Researcher: Which surface of the target does the binder cover?

Modeller: A mostly helical face of a plasmid stabilization system protein from Agathobacter, with hydrophobic side chains in the middle, lysines at one edge and acidic residues at another. The binder, a 90-residue minibinder, lays its first two helices across it. All structures and binding outcomes here are computed, not measured.

Researcher: The target sequence is MKYNVDISPDAKKELNNYISGAMEFGSESVSKILDAFDECICILETTPNAGFDKLKYIPAKYKVIHLWKHYWMIFQIYEDEHCVKIDYVIDDRQNYGRFVH

The starting binder is VDALRALLKELFLYAKAIVLKELKPFKGKGPSDDNKEIIEFLEEMMISMIFFYLALRRALRKAEEKKKAKKGKKGNSSPKKKKKKKKKKQ

The predicted pose of the binder on its target:
């Protein structure tokens, strides 16, 4: 009964950029981001409806799950496909200069 | 399995650091025809490395979960028996 979790190209690129930035602070920060991502994937595979907390300017159809520090993953649940799709990985300090649609 | 995981983590961090080092000369420079293809290639390599490593970590975890499910509730029953067989004849 696990959901299939897919991650969009945009979310992959965004996560890569955040990890690259974290490498400047040391390998421990990178390890923590990777561990947090794995934990988030486990949650999304089993209880994706536990995703909650709405950030400003996020359309109501999206759910958010906290990743690490100021980073959040924005996802949608597609029950017909039994699939969770992670559309974006955002930094809550940017206050949505991104207009997800 | 633990030693393999530690090795893979070190290799991933080392490989990504090398790619970032190669990108460093291009940081802050505007795009140009000469730089664009190299920058895109290196960025694609980093993305591929990260998600390959994440997929590998997940595969290893799933394999361990499958072993636990196959054992059922006897998660701690097997390793001890094998160790007893290897004792040095006191």
């Amino acid at each position: 009964m696990k959901y299939n979790v897919d991650i969009s190209p945009d979310a992959k690129k965004e996560l890569n950029n955040y990890i690259s930035g974290a490498m400047e602070f040391g390998s421990e920060s990178v390890s923590k981001i990777l561990d947090a991502f794995d934990e988030c994937i486990c949650i999304l595979e089993t209880t994706p409806n536990a995703g909650f907390d709405k950030l400003k300017y996020i359309p109501a159809k999206y759910k958010v799950i906290h990743l690490w520090k100021h980073y959040w993953m924005i996802f949608q649940i597609y029950e017909d496909e039994h699939c969770v799709k992670i559309d974006y990985v955002i930094d809550d300090r940017q206050n949505y200069g991104r207009f997800v649609h | 399995v633990d030693a393999l995981r530690a090795l893979l983590k070190e290799l991933f961090l080392y490989a990504k650091a090398i790619v970032l080092k190669e990108l460093k000369p291009f940081k802050g420079k505007g795009p140009s025809d000469d730089n664009k293809e190299i920058i895109e290639f290196l960025e694609e390599m980093m993305i591929s490395m990260i998600f390959f490593y994440l997929a590998l970590r997940r595969a290893l975890r799933k394999a361990e979960e499958k072993k636990k499910a196959k054992k059922g509730k006897k998660g701690n029953s097997s390793p001890k028996k094998k160790k007893k067989k290897k004792k040095k004849k006191q």

Beginning with that as the working design, is the L13E/I47L variant a weaker or stronger partner for the target?

Modeller: Weaker, the prediction suggests. Binder L13, in helix 1, packs against target V30, while I47, in helix 2, lies against target K12, K13 and N16. The candidate has no reliable pose. A charge beside valine could be costly, as could reshaping position 47, but the effects can't be separated.

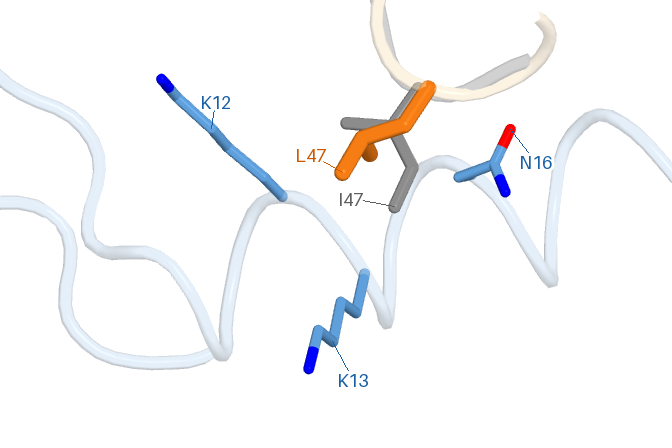
I47L beside target K12, K13 and N16, with the old side chain gray, the new one orange and target residues blue. The close-ups each come from a single predicted structure, whose polar contacts are dashed; the discussion ignores those that don't recur across predictions.

Researcher: Before I put K16N/R57K on the order sheet, does it hurt binding?

Modeller: No, it's predicted to be essentially neutral. Binder K16, in helix 1, hydrogen-bonds to target N16 and S20 and packs against I19 and M23; asparagine keeps only M23. In helix 2, R57 touches target L34 and forms salt bridges with D35 and D38; lysine keeps the D35 bridge and merely rests against D38. Those losses cost surprisingly little, but the working design stays.

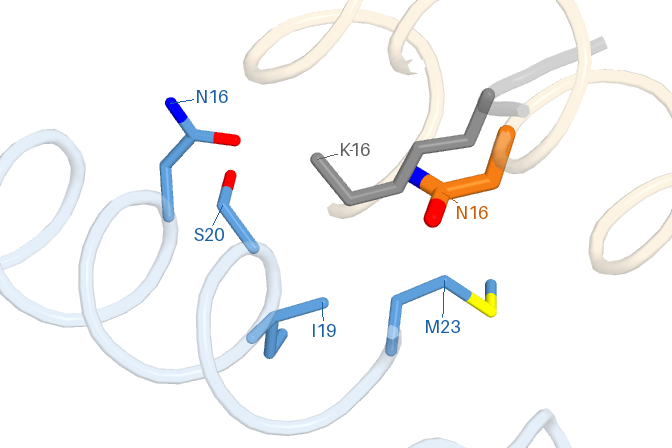
K16N with target N16, I19, S20 and M23.

Researcher: Does E43N/I47T bind more tightly than the working design?

Modeller: No, less tightly in the model, with no dependable placement. Binder E43, in helix 2, only grazes target N16. Threonine at 47 is smaller and more polar than isoleucine, so it may cover the stems of target K12 and K13 poorly, though E43N could contribute.

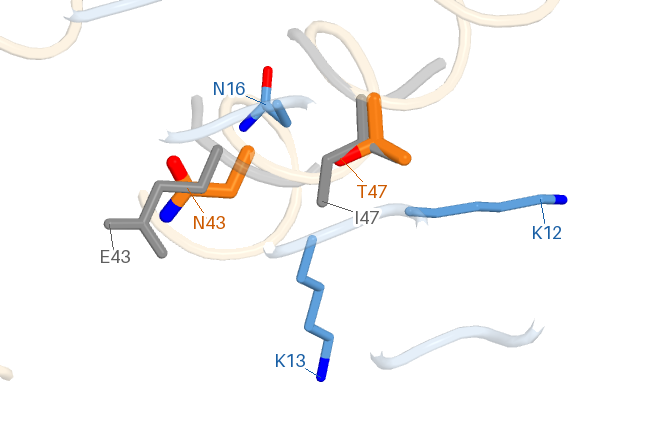
I47T and E43N with target K12, K13 and N16.

Researcher: Is F51E a weaker or stronger partner?

Modeller: Weaker, by prediction. Binder F51, in helix 2, sits against target I7, K12 and L15, and with glutamate the pose becomes uncertain. The likely reason is that a carboxylate can't replace a ring against isoleucine and leucine, even with a lysine nearby.

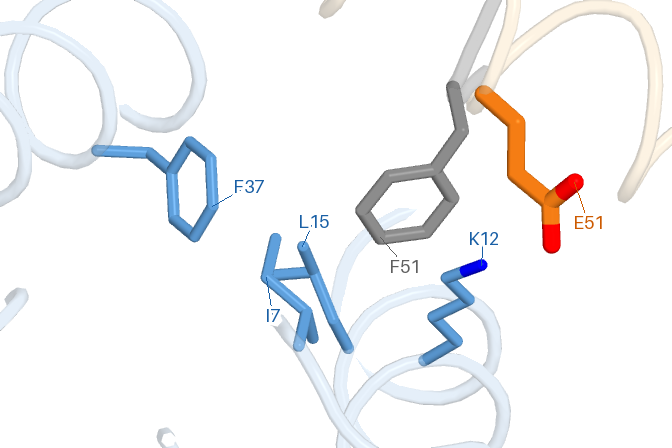
F51E with target I7, K12, L15 and F37.

Researcher: Would E65K/K81Q hurt binding?

Modeller: No, the expected effect is about nil. Binder E65, late in helix 2, just brushes target K2, and lysine there makes no lasting contact. Position 81, in helix 3, engages the target with neither side chain. Both seem peripheral, and neither mutation is kept.

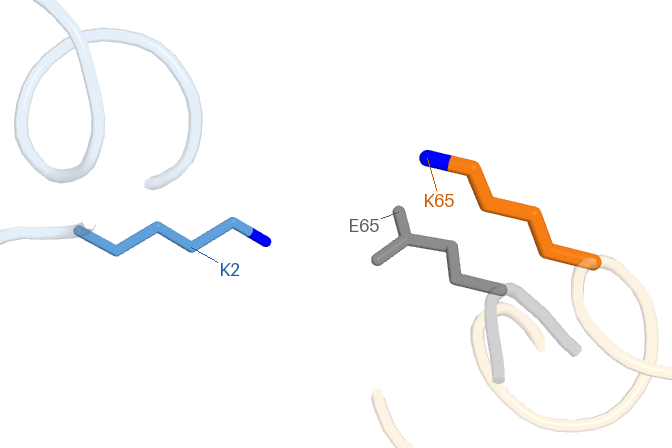
E65K near target K2.

Researcher: Does K27P/I47R bind more tightly?

Modeller: No, far less tightly, according to the prediction, and no convincing pose emerges. Arginine at binder 47 would bring positive charge to target K12 and K13. Binder K27 has no stable target contact, but proline could distort helix 1, where it sits. Either might be responsible.

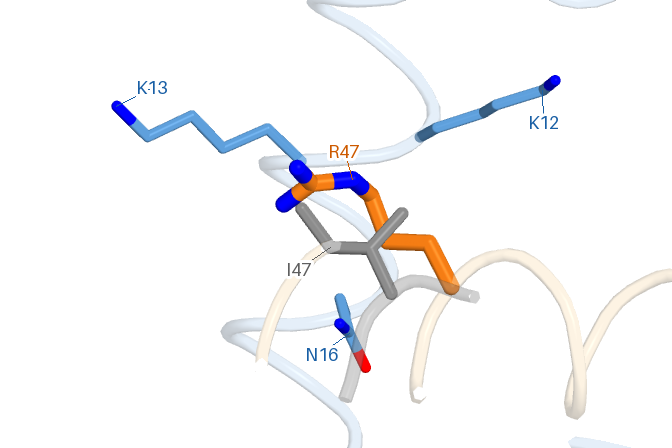
I47R with target K12, K13 and N16.

Researcher: Is K9Y/L20F a weaker or stronger partner?

Modeller: Weaker, it appears from the model. Both are in binder helix 1: K9 hydrogen-bonds to target S31, and L20 packs against target S20 and M23. The candidate can't be placed with confidence. Rigid rings may fit poorly where aliphatic chains lay, though I can't say which matters.

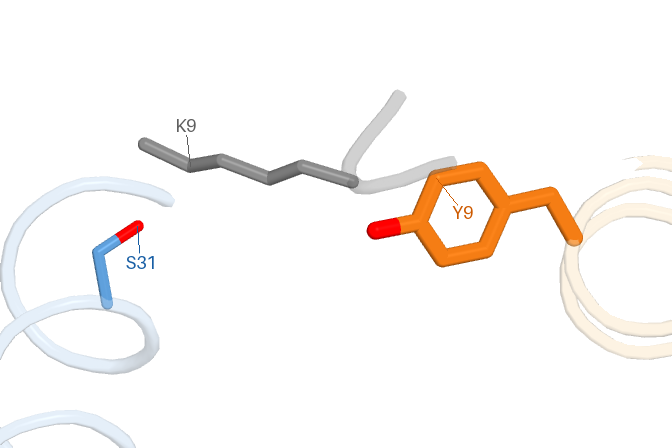
K9Y near target S31, with the variant laid onto the earlier design's pose.

Researcher: Before I order L13K/E43K, does it hurt binding?

Modeller: Yes, predicted binding suffers, and the pose is unresolved. Binder L13 has now given way to either charge in a weaker candidate, consistent with target V30 preferring a hydrophobic neighbour. But neither substitution comes alone, and here the charge reversal at binder 43, close to target N16, could also matter.

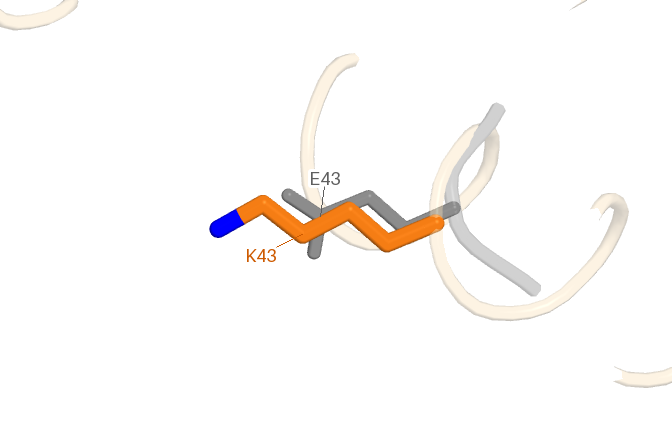
E43K laid onto the earlier design's pose, with no target residue close enough to draw.

Researcher: Does R61P bind more tightly?

Modeller: No, about as tightly in the model. Binder R61, in helix 2, only skims target D38 and C42, and proline has no persistent contact. Proline usually disrupts helices, so the tolerance suggests the interface depends little on this stretch. It isn't adopted.

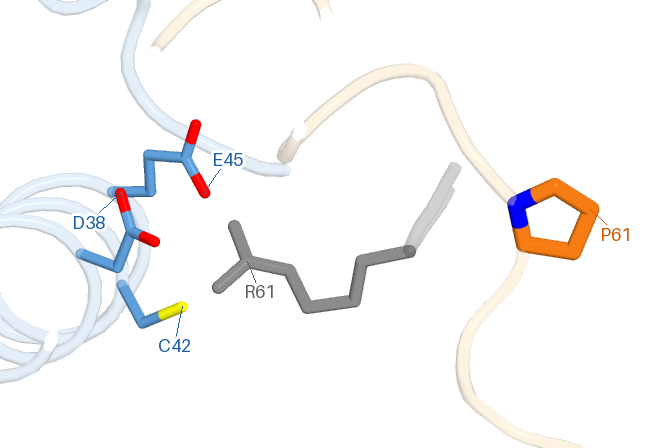
R61P with target D38, C42 and E45.

Researcher: Is I50F a weaker or stronger partner?

Modeller: Stronger, the prediction says. Binder I50, in helix 2, packs against target N16 and I19. Phenylalanine keeps those and reaches L15 and L34 too, although binder F51 loses its contact with L15. Fuller coverage of the hydrophobic centre probably explains the gain, and I50F enters the working design.

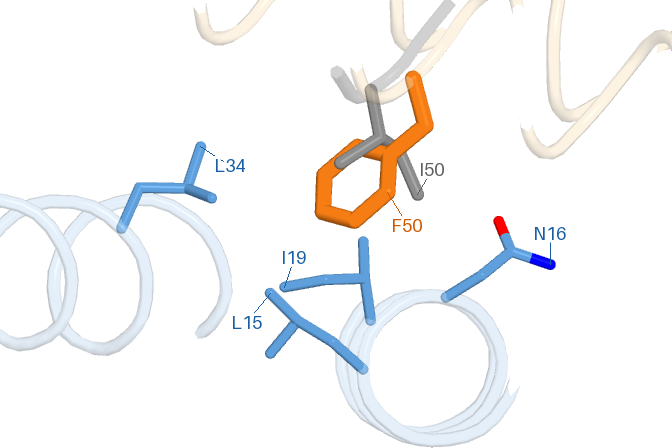
I50F with target L15, N16, I19 and L34.

Researcher: Does adding R5Y hurt binding?

Modeller: Yes, predicted binding suffers badly, and no trustworthy pose remains. Binder R5, early in helix 1, has no regular contact with the target, so the contacts don't explain this. The arginine stays.

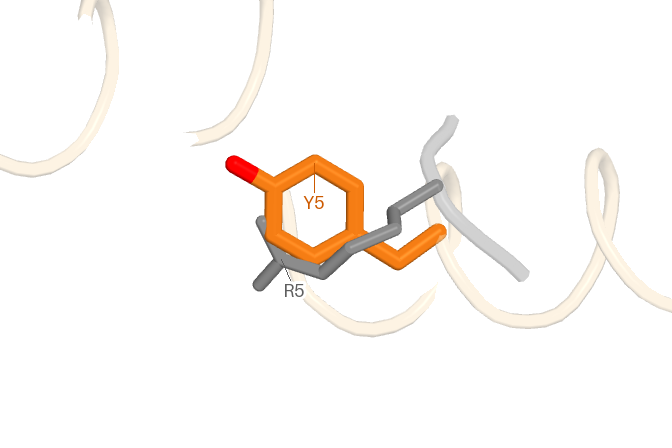
R5Y, with no target residue close enough to draw.

Researcher: Does L20F/R58K bind more tightly than the working design?

Modeller: No, it's expected to bind far less tightly, and its placement is uncertain. Binder L20 rests on target M23, while R58, in helix 2, packs against target I41 and pairs with E45. Lysine preserves the charge, so I suspect the ring at 20, which also appears in the weaker K9Y/L20F candidate.

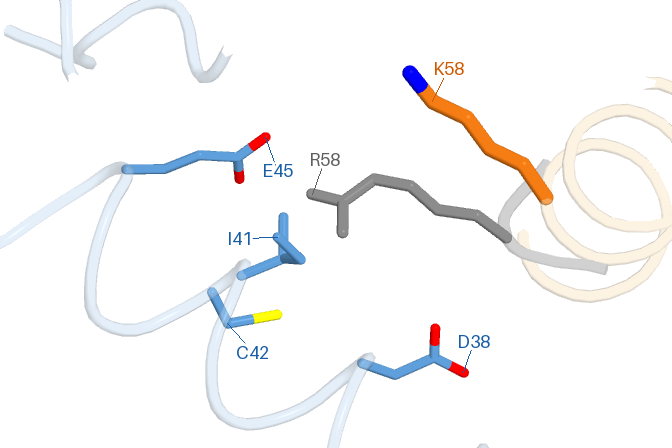
R58K laid onto the earlier design's pose, with target D38, I41, C42 and E45.

Researcher: Is K62R a weaker or stronger partner?

Modeller: Apparently neither, in the model. Binder K62, in helix 2, hardly reaches target E45. Arginine forms a salt bridge with it but approaches the like charge of target K2, and binder R61 loses a bridge it makes with D38 in the working design. These effects may cancel, and K62 stays.

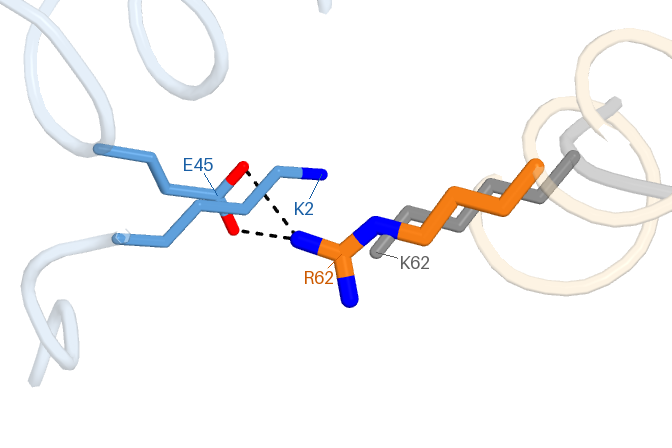
K62R with target K2 and E45.

Researcher: Before I order A17K/F50L, does it hurt binding?

Modeller: No, it's predicted to help. Binder position 17, in helix 1, only grazes target M23 as either alanine or lysine. Leucine at 50 keeps target L15 and N16 and gives up I19 and L34, while binder F51 regains L15. Leucine may share the space with F51 better, or K17 may help indirectly. Both are carried forward.

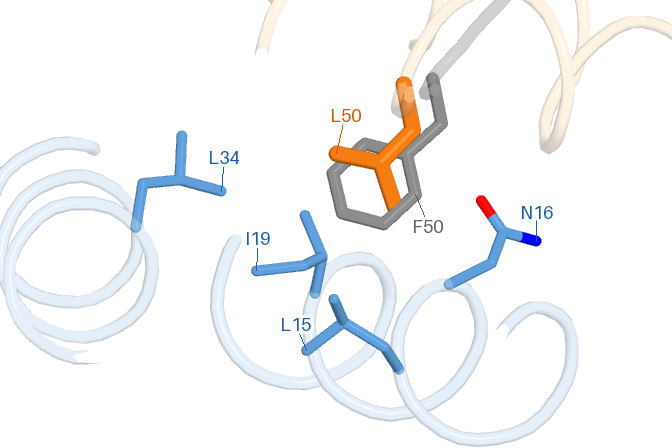
F50L with target L15, N16, I19 and L34.

Researcher: Does R58K/A63M bind more tightly?

Modeller: Yes, more tightly by prediction. Lysine at binder 58 retains the salt bridge to target E45, and position 63, also in helix 2, stays off the interface, so the contacts don't account for the gain. It does suggest that K58 is acceptable, adding to my suspicion of L20F. Both mutations join the working design.

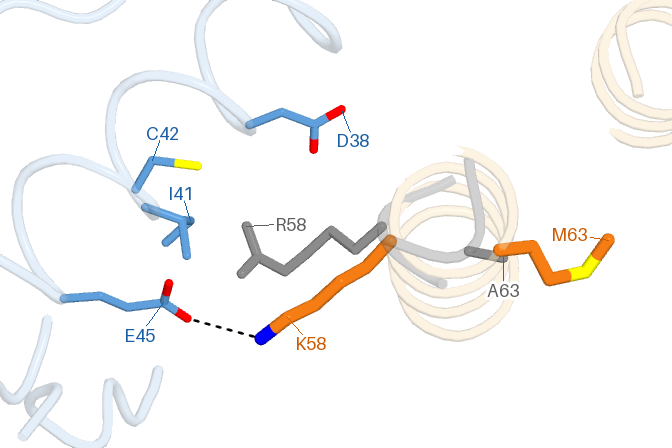
R58K and A63M with target D38, I41, C42 and E45.

Researcher: Is K16Y/L50F a weaker or stronger partner?

Modeller: Much weaker, as modelled. Tyrosine at binder 16 hydrogen-bonds to target N16, including its backbone, and packs against I19 and S20, but loses lysine's S20 hydrogen bond and M23 contact. F50 reaches target I19 and L34, keeps L15 and leaves N16. Helix 1 also adjusts: binder F12 trades target I19 for L34, K9 packs against S31, and K17 against M23. Since phenylalanine at 50 helps in the starting design, I suspect the tyrosine, or crowding between the rings.

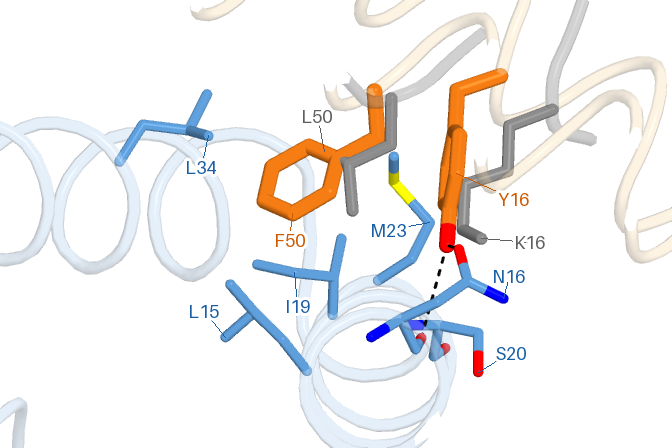
K16Y and L50F with target L15, N16, I19, S20, M23 and L34.

Researcher: Would I39V/I47E hurt binding?

Modeller: Yes, it's expected to. Binder position 39, in helix 2, is off the interface either way. Glutamate at 47 still touches target K12 and N16 but loses K13 and forms no salt bridge, and binder F12 loses target I19. Despite the lysines, this spot seems to reward isoleucine's packing over an opposite charge, though I39V could play a part.

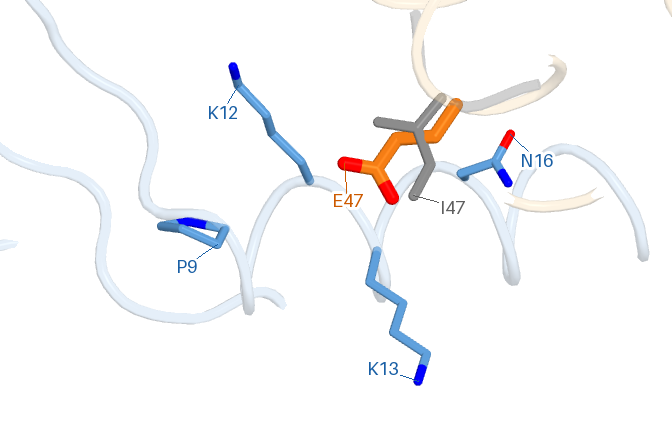
I47E with target P9, K12, K13 and N16.

Researcher: Does L20F/K80M bind more tightly?

Modeller: No, far less tightly in the prediction. Phenylalanine at binder 20 keeps target S20 but loses M23, and binder F12 again loses target I19. Position 80, in helix 3, makes no lasting contact before or after. Every candidate containing L20F fares worse, so the ring probably seats helix 1 poorly, although it never appears alone.

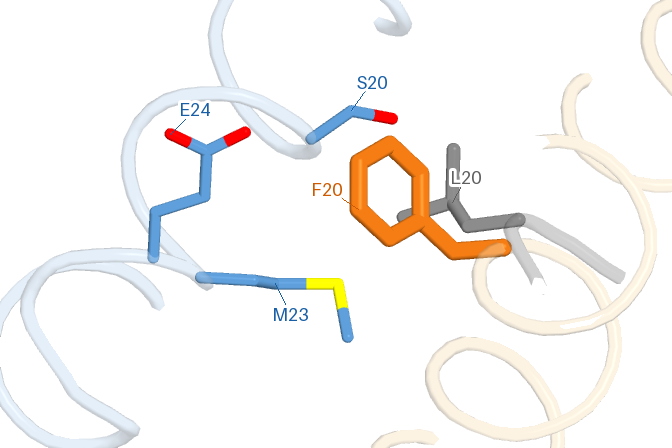
L20F with target S20, M23 and E24.

Researcher: Which design comes out best overall?

Modeller: The one carrying A17K/I50L/R58K/A63M relative to the start. It is predicted to bind far better than the starting design, with a confidently modelled interface.

Its sequence is VDALRALLKELFLYAKKIVLKELKPFKGKGPSDDNKEIIEFLEEMMISMLFFYLALRKALRKMEEKKKAKKGKKGNSSPKKKKKKKKKKQ

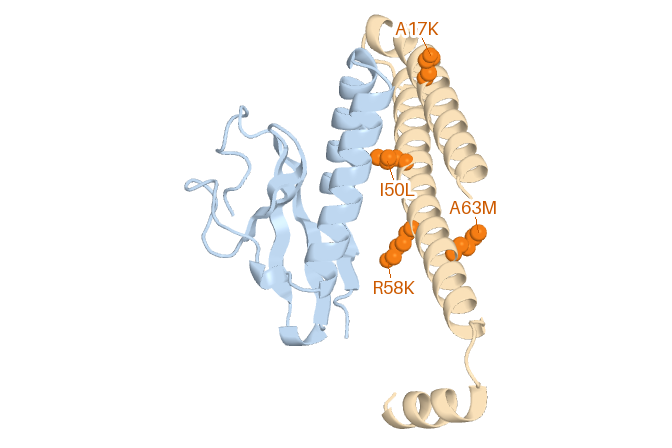
The whole final complex, with the target pale blue, the binder pale orange and side chains that differ from the start as orange spheres.

Researcher: So what does this target want from a binder?

Modeller: The predictions favor a hydrophobic centre with polar and basic residues around it. On binder helix 2, that means isoleucine at 47 against target K12, K13 and N16, phenylalanine at 51 against I7, K12 and L15, and a hydrophobic residue at 50, with leucine in the best design. Binder Y53 and L54 cover target L34 and F37, though neither is varied. Positive side chains at 57 and 58 meet target D35, D38 and E45, and lysine or arginine seems workable at each.

On helix 1, the best design puts F12 against target I19, L13 against S27 and V30, and L20 against S20 and M23. Binder K9 hydrogen-bonds to target S31, and K16 to N16 and S20, although the candidate with asparagine at 16 holds level. Changes at binder 61, 62, 65 and 81 make little difference.

The predictions argue against glutamate at binder 51 and, for unclear reasons, tyrosine at 5. Less firmly, because the evidence comes from paired mutations, they favor avoiding charges at 13, replacements for I47, proline at 27, and aromatic rings at 9, 16 and especially 20.